Client: The target is a response regulator from a Lentisphaeria bacterium, possibly a single domain of it.

Target sequence: MDVVIVDDALLIQMHLKSFFKNVMKYNVVATGNDGIAAVELYKDFKPDLLTLDLSMPNKNGTDALREILEFDPKARVIICSAITDANKITETLNMGACCYIKKPLIFSDPEYILQIKEDIAEALED

Starting nanobody: QVQLVESGGGLVQAGDSLTLSCAASGRTSILETMGWFRQHPGKEREFVASILVLIDKTYYADSVKGRFTISRDDVKNMVYLQMNSLKPEDTAVYYCAARMIISLIFTERSFSYWGQGTQVTVSS

Here is the predicted structure of the unmutated complex.
């Protein structure tokens, strides 16, 4: 599986890259730091999965999600965000995001890692 | 390190009401979706109801809409299933289930934590 990771925090990019590479055994093909990069990288790489932060400069994650799904209605996008607003979470899921993962990512916890791995894999097989 | 324990099952008559409870213990703060499934004799577990913990949004299988209500008590780490207007077709083992992601896909495979089950028998 090919993965694009989009988040404006370098630390989050590094943690997600390590997780997908070492735990999921997926191929991280690109990383981006804003919503414009999210759309461009999706179009260029057509990855099996794109992870998307919602709070980013230049184009926010919700707008990027909309554009990606307009381009490819079968796009598999996982939202990874610190935003806990009910309307925002519901909006992104109703638009067609595969799932919503709330930050912080607890990658120091082996049980969390195992369960989030299984939950992501099941969400992608739909 | 998450444990789910169901209670409240039993034998009831058609038309009766029953409340199932699910006690969650351990590292419950990681749970983002909780729900109920049921297993009829000789069949796979099927979705009944779910609740998105963070936002209290609820979802129901068509067969139980309007009769069943899922709710939770965050302080007690409890999830409830209020079952009204019970039918013999509701006879099953009911399972509490949970997972760490927020998603609108409610399949048996999409849940990672499971209780032991509680029997509900509805006689005509």
């Amino acid at each position: 599986m090919d993965v694009v990771i989009v988040d404006d925090a370098l630390l989050i990019q590094m943690h997600l890259k390590s997780f997908f590479k070492n735990v999921m055994k997926y191929n991280v093909v690109a990383t981006g730091n804003d919503g414009i990069a999210a759309v461009e990288l999706y179009k260029d790489f057509k990855p099996d999965l794109l992870t998307l932060d919602l709070s980013m400069p230049n184009k926010n994650g919700t707008d990027a999600l909309r554009e990606i799904l307009e381009f490819d209605p079968k796009a598999r996008v996982i939202i990874c965000s610190a935003i806990t607003d009910a309307n925002k979470i519901t909006e992104t899921l109703n638009m067609g995001a595969c799932c919503y993962i709330k930050k912080p990512l607890i990658f120091s916890d082996p049980e969390y890692i195992l369960q989030i791995k299984e939950d992501i894999a099941e969400a992608l097989e739909d | 390190q998450v444990q789910l324990v169901e209670s409240g099952g039993g034998l009831v008559q058609a038309g009766d009401s029953l409340t199932l409870s699910c006690a969650a213990s351990g590292r419950t703060s990681i749970l983002e979706t909780m729900g109920w499934f049921r297993q009829h004799p000789g069949k796979e577990r099927e979705f009944v109801a779910s609740i998105l913990v963070l936002i209290d949004k609820t979802y129901y299988a068509d067969s139980v809409k309007g009769r069943f209500t899922i709710s939770r008590d965050d302080v007690k780490n409890m999830v409830y299933l209020q079952m009204n207007s019970l039918k013999p077709e509701d006879t099953a083992v009911y399972y509490c289930a949970a997972r760490m992601i927020i998603s609108l896909i409610f399949t048996e495979r999409s849940f990672s934590y499971w209780g032991q089950g509680t029997q509900v028998t509805v006689s005509s």

Consultant: Every structure and outcome here is predicted, and none comes from a binding measurement.

Client: Numbering sequentially along each chain, the first trial is the binder mutation E32->Q, in CDR1. What happens?

Consultant: The predicted effect is neutral, so the starting design remains the incumbent. Glutamine gives up a salt bridge with target K102 but still rests against it, suggesting that the charge is dispensable.

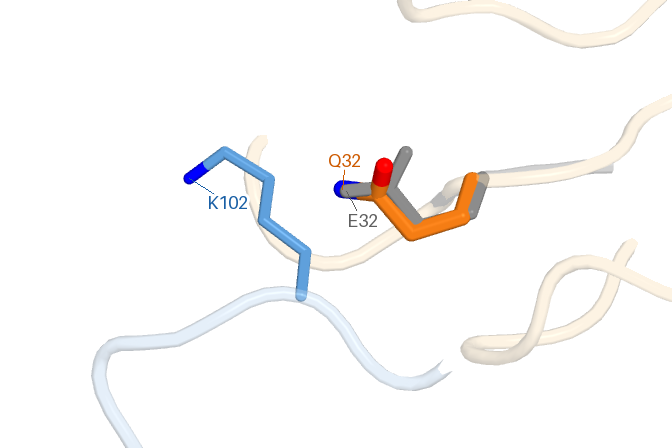
E32->Q beside target K102, with the old side chain gray, the new one orange and the target blue. Only one of the repeated predictions is pictured each time, with dashes for its possible hydrogen bonds; the text follows the consensus of the predictions, so the two can differ.

Client: And E32->Q/I55->V?

Consultant: It is level with the incumbent by the score and is not kept. The same salt bridge goes, and in CDR2 the shorter valine reaches target A86 but no longer I89, apparently at little cost.

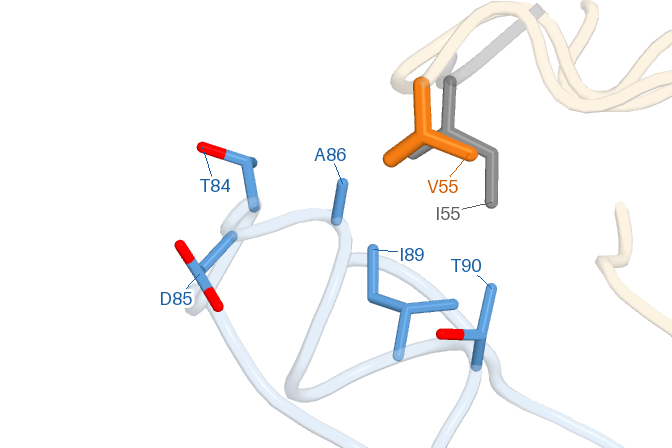
I55->V with target A86, I89 and their neighbours.

Client: What about V53->A/M100->V?

Consultant: Predicted affinity is about unchanged, and the incumbent stays. Neither residue at binder position 53 makes steady contact. In CDR3, V100 keeps target Q115 and the backbone hydrogen bond to D119 while losing Y112 and I116. Binder I30 now meets target Y112, which may compensate.

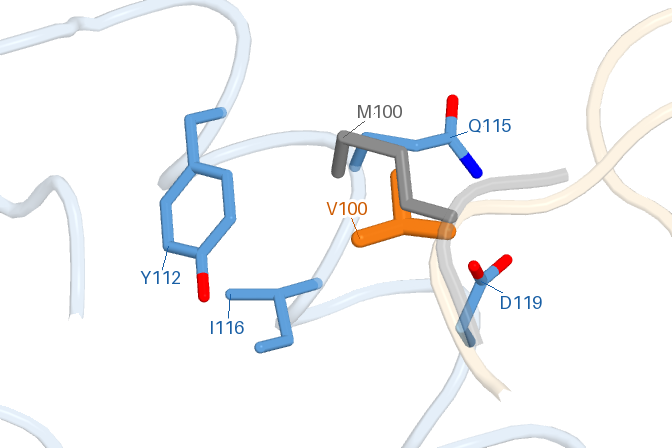
M100->V with target Y112, Q115, I116 and D119.

Client: How does I102->S/S112->K fare?

Consultant: It is expected to reduce affinity. In the incumbent, I102 lies against target Y100 and pairs with its backbone, while S112 hydrogen-bonds to target D119. The variant cannot be placed reliably, so its contacts offer no explanation.

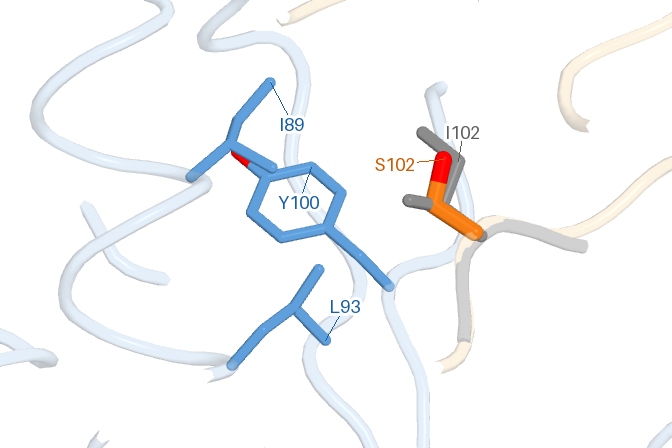
I102->S with target I89, L93 and Y100.

Client: What does L52->F/S103->R do?

Consultant: The predicted effect is positive, and this becomes the incumbent. Binder R103 keeps serine's contact with target C99 and extends to A123. F52 grazes target L93, where leucine had no steady contact. Greater reach may help, though neither mutation is tested alone.

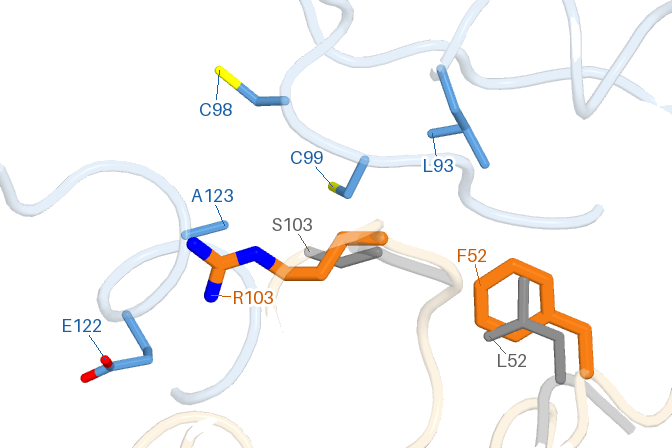
S103->R and L52->F with target L93, C99 and A123.

Client: From there, R103->K/S112->K?

Consultant: That is far inferior by the score. Binder K103 forms a salt bridge with target E122 but leaves A123. K112 merely leans on target Q115, where serine hydrogen-bonded to both Q115 and D119. Binder M100 also loses its backbone bond to D119, so disrupted hydrogen bonding is a plausible cause.

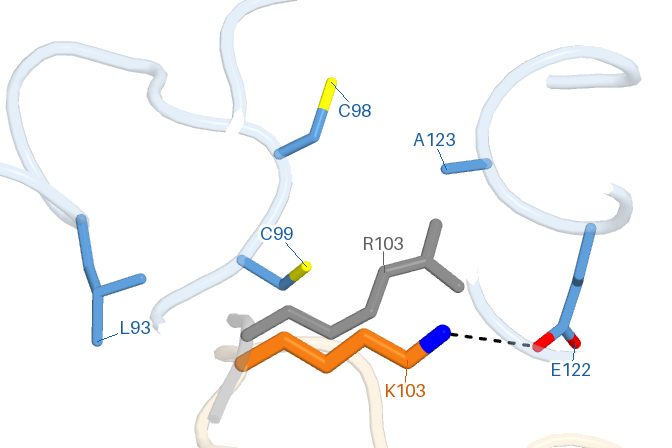
R103->K with target C99, E122 and A123.

Client: What about M100->A alone?

Consultant: It is expected to enhance affinity and is carried forward. Alanine gives up target Y112 and I116 but retains Q115 and the backbone bond to D119. Binder I30 settles against target E111 and Y112, and binder V2 gains a backbone hydrogen bond to E111. Valine produced similar shifts without a gain, so the contacts do not fully explain this.

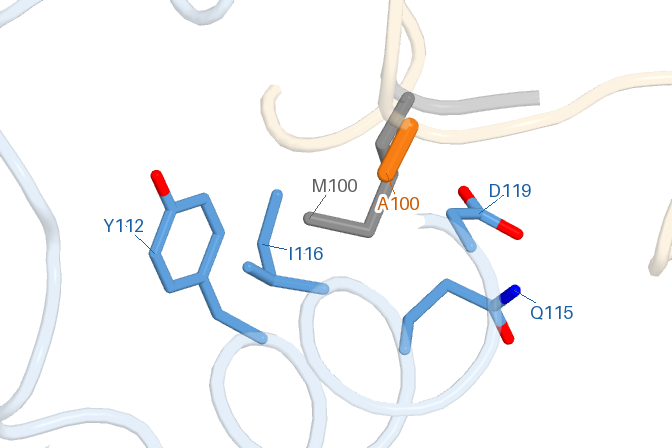
M100->A with target Y112, Q115, I116 and D119.

Client: And E32->Q/I105->V?

Consultant: This pair is superior by the score and becomes the incumbent. Binder Q32 touches target K102 without the salt bridge, V105 only brushes target D126, and some contacts with target E111 and Q115 disappear. None of that accounts well for the gain, and E32->Q alone was neutral in the starting design.

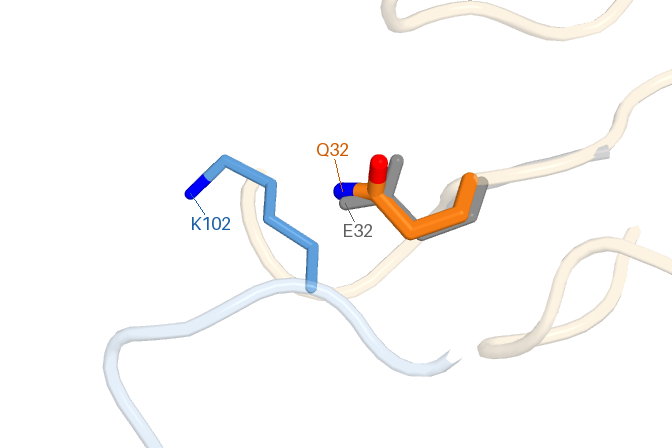
E32->Q beside target K102.

Client: How about I30->V/R103->L?

Consultant: The predicted effect is strongly negative, with no dependable placement of the binder. The incumbent's I30 touches target E111 and Y112, and its R103 now forms a salt bridge with target D126. Leucine cannot supply that charge, although the shortened residue 30 may also matter.

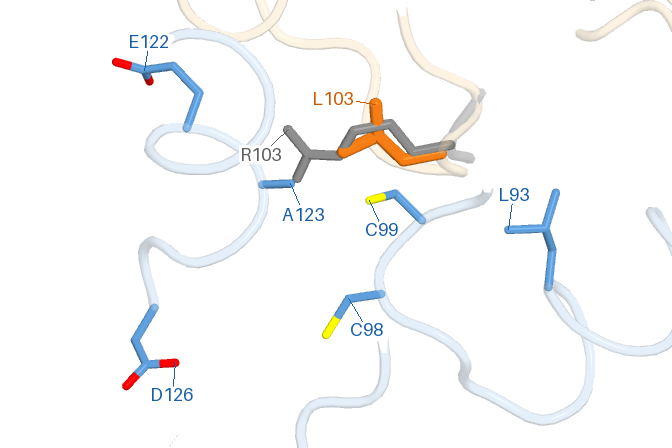
R103->L with target C99, A123 and D126.

Client: What comes of L54->Y/S112->V?

Consultant: It is expected to reduce affinity sharply. Binder L54 lay against target T84 and K102, whereas tyrosine scarcely reaches K102. Valine lacks serine's hydroxyl and loses the hydrogen bonds to target Q115 and D119. Two hydrogen bonds to target E111 also go, and either mutation could be responsible.

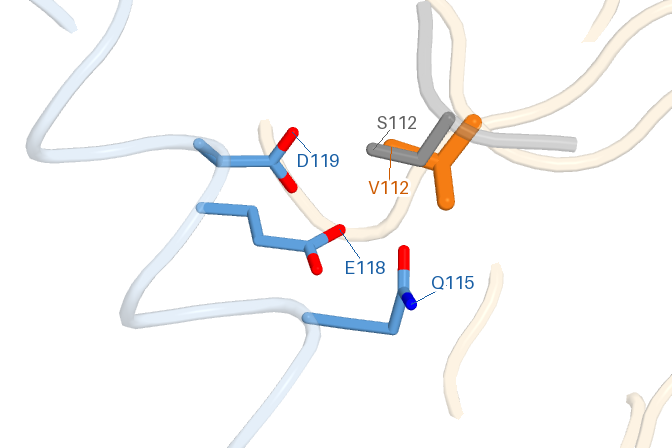
S112->V with target Q115, E118 and D119.

Client: And I102->L/R103->E?

Consultant: By the score it is far inferior, and its position on the target is uncertain. Glutamate would put a negative charge where arginine paired with target D126, so repulsion is a reasonable inference. Leucine's different branching might also disturb the fit against target Y100.

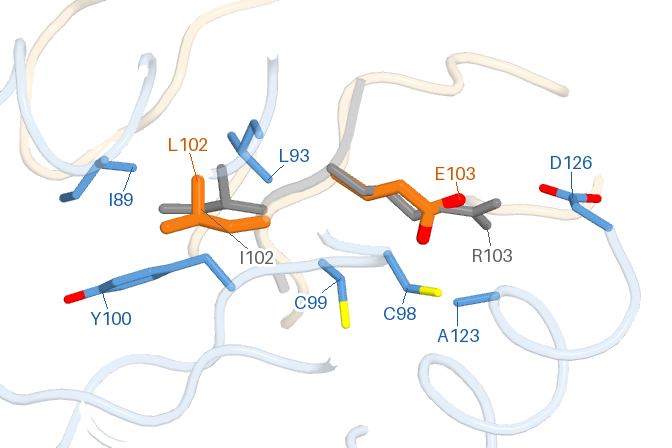
R103->E and I102->L, laid onto the earlier design's pose, with target C99, Y100, A123 and D126.

Client: What does I30->W/K57->Q change?

Consultant: Expected affinity hardly moves, so the incumbent stands. The binder's tryptophan adds target I106 and D109 to the contacts with E111 and Y112, while Q57 skims target T90. Binder R27 stops packing against D109. Covering more surface brings no evident advantage here.

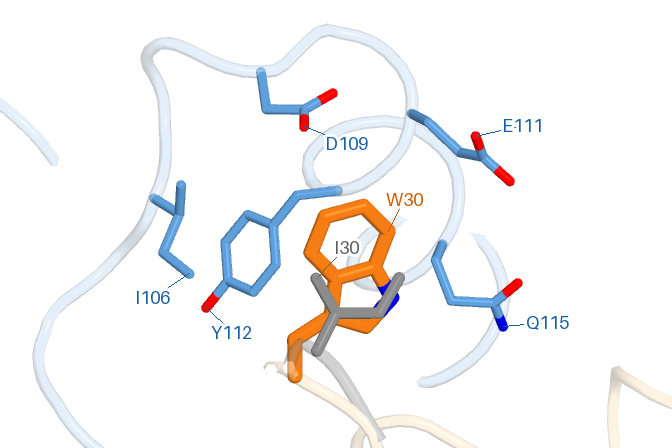
I30->W with target I106, D109, E111 and Y112.

Client: How does A100->L/I102->Y do?

Consultant: Its predicted effect is positive, making it the incumbent. Binder L100 packs against target Y112, Q115 and I116, as methionine once did, and keeps the backbone bond to D119. Y102 preserves the backbone pairing with target Y100 and also reaches I89. Added hydrophobic contact may help, but the credit cannot be divided, and alanine's earlier gain shows that bulk at 100 is not always favored.

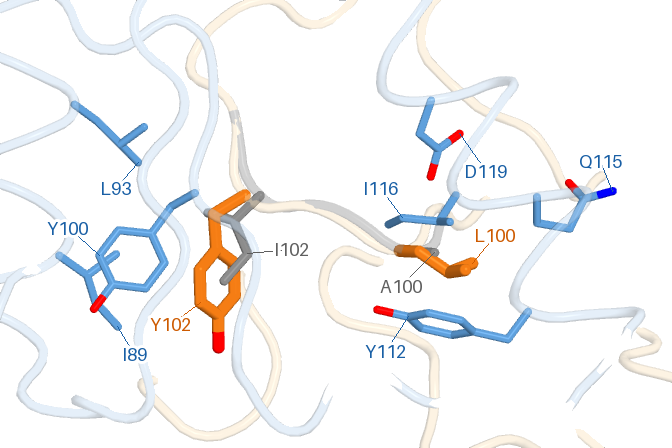
I102->Y and A100->L with target I89, Y100, Y112, Q115 and I116.

Client: What about Y102->A/R103->D?

Consultant: This is expected to reduce affinity greatly, and no trustworthy binding arrangement emerges. Alanine removes the ring that lay against target I89 and Y100, while aspartate would bring a like charge toward target D126. Both are plausible liabilities.

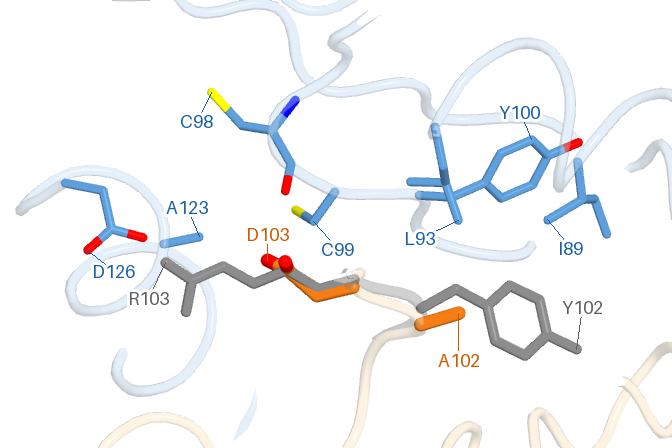
R103->D and Y102->A, laid onto the earlier design's pose, with target I89, Y100 and D126.

Client: And F52->V/L104->V?

Consultant: The predicted effect is large and negative. In the incumbent, F52 and L104 both press on target L93, and L104 also meets N94. V52 has no steady contact and V104 hardly reaches L93, suggesting that two valines are too short to cover this patch of helix.

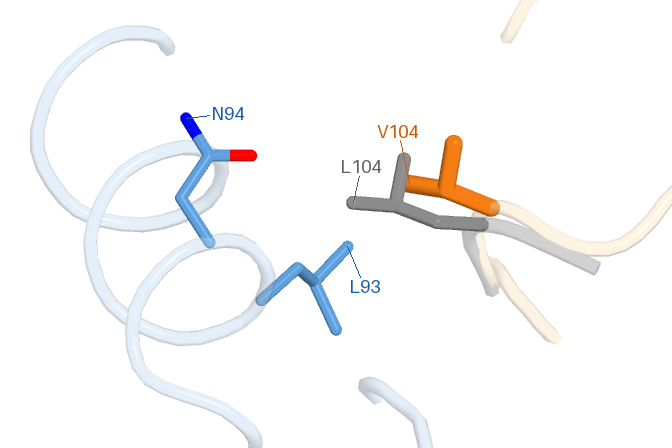
L104->V with target L93 and N94.

Client: What happens with R103->W/S112->Y?

Consultant: It comes out far inferior by the score. Tryptophan contacts target C99, E122 and A123 and hydrogen-bonds to the C98 backbone, but forfeits the D126 salt bridge. The binder's new tyrosine rests on target Q115 without serine's bond to D119. The added packing apparently cannot replace those polar interactions.

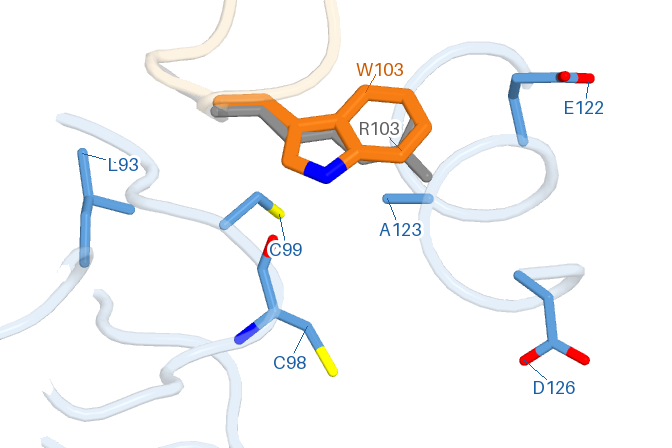
R103->W with target C98, C99, E122, A123 and D126.

Client: How about L54->W/R109->Y?

Consultant: The pair is expected to reduce affinity. Binder W54 touches target K102 just as leucine did. R109 formed salt bridges with target E122 and E125, whereas tyrosine only grazes E122, so the lost charge seems the likelier cause.

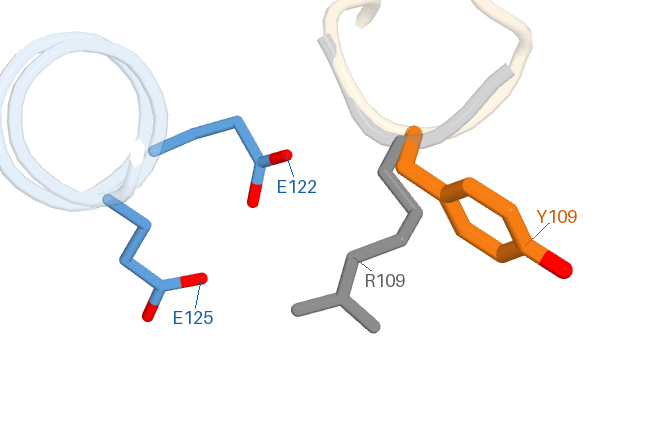
R109->Y with target E122 and E125.

Client: And I101->Y/R109->H?

Consultant: Here the predicted effect is strongly negative. Binder Y101 retains contact with target C99 and D119, but the shorter, mostly uncharged histidine touches target E122 without either salt bridge. Binder L100 also loses its backbone bond to D119, and binder V2 and Y113 their bonds to target E111. Either mutation could drive that wider loosening.

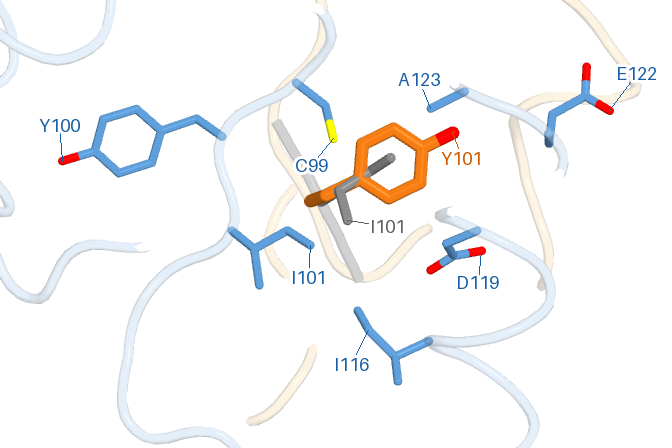
I101->Y with target C99, D119 and surrounding residues.

Client: Which design is best overall?

Consultant: The incumbent established by A100->L/I102->Y, which is far superior to the start by the score and has a confidently predicted interface. Relative to the start, it carries E32->Q/L52->F/M100->L/I102->Y/S103->R/I105->V.

Final sequence: QVQLVESGGGLVQAGDSLTLSCAASGRTSILQTMGWFRQHPGKEREFVASIFVLIDKTYYADSVKGRFTISRDDVKNMVYLQMNSLKPEDTAVYYCAARLIYRLVFTERSFSYWGQGTQVTVSS

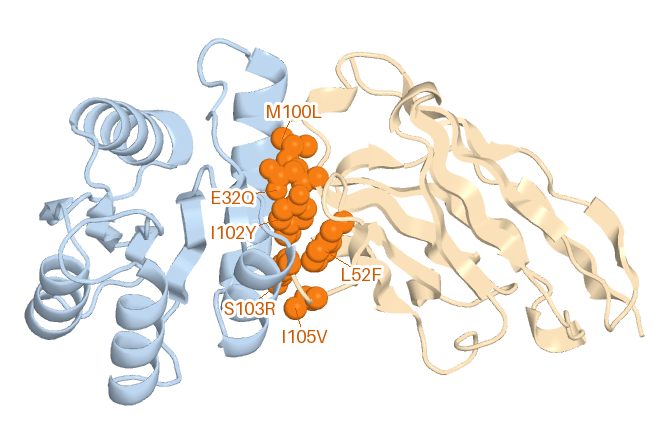
The whole final complex, with the target pale blue, the binder pale orange and side chains that differ from the start as orange spheres.

Client: So what does this target want from a binder?

Consultant: The predictions favor an interface carried mainly by CDR3. Facing the target's acidic end, they favor arginine at binder 103 for D126, arginine at 109 for E122 and E125, and a small hydrogen-bonding serine at 112 for D119.

For packing, they favor tyrosine at binder 102, paired with the target strand at Y100 and reaching I89, together with leucine at 100. The side chain at 100 can vary, while its backbone bond to target D119 persists in every incumbent. Sizeable hydrophobic residues at binder 52 and 104 cover target L93. Binder 32 needs no charge, and 30 tolerates a large ring.

The predictions disfavor replacing either arginine, putting an acid at 103, enlarging 112, or shrinking 52 and 104 together. Very small residues at 102 also fare poorly. All these warnings come from paired mutations, so each position's share remains an inference.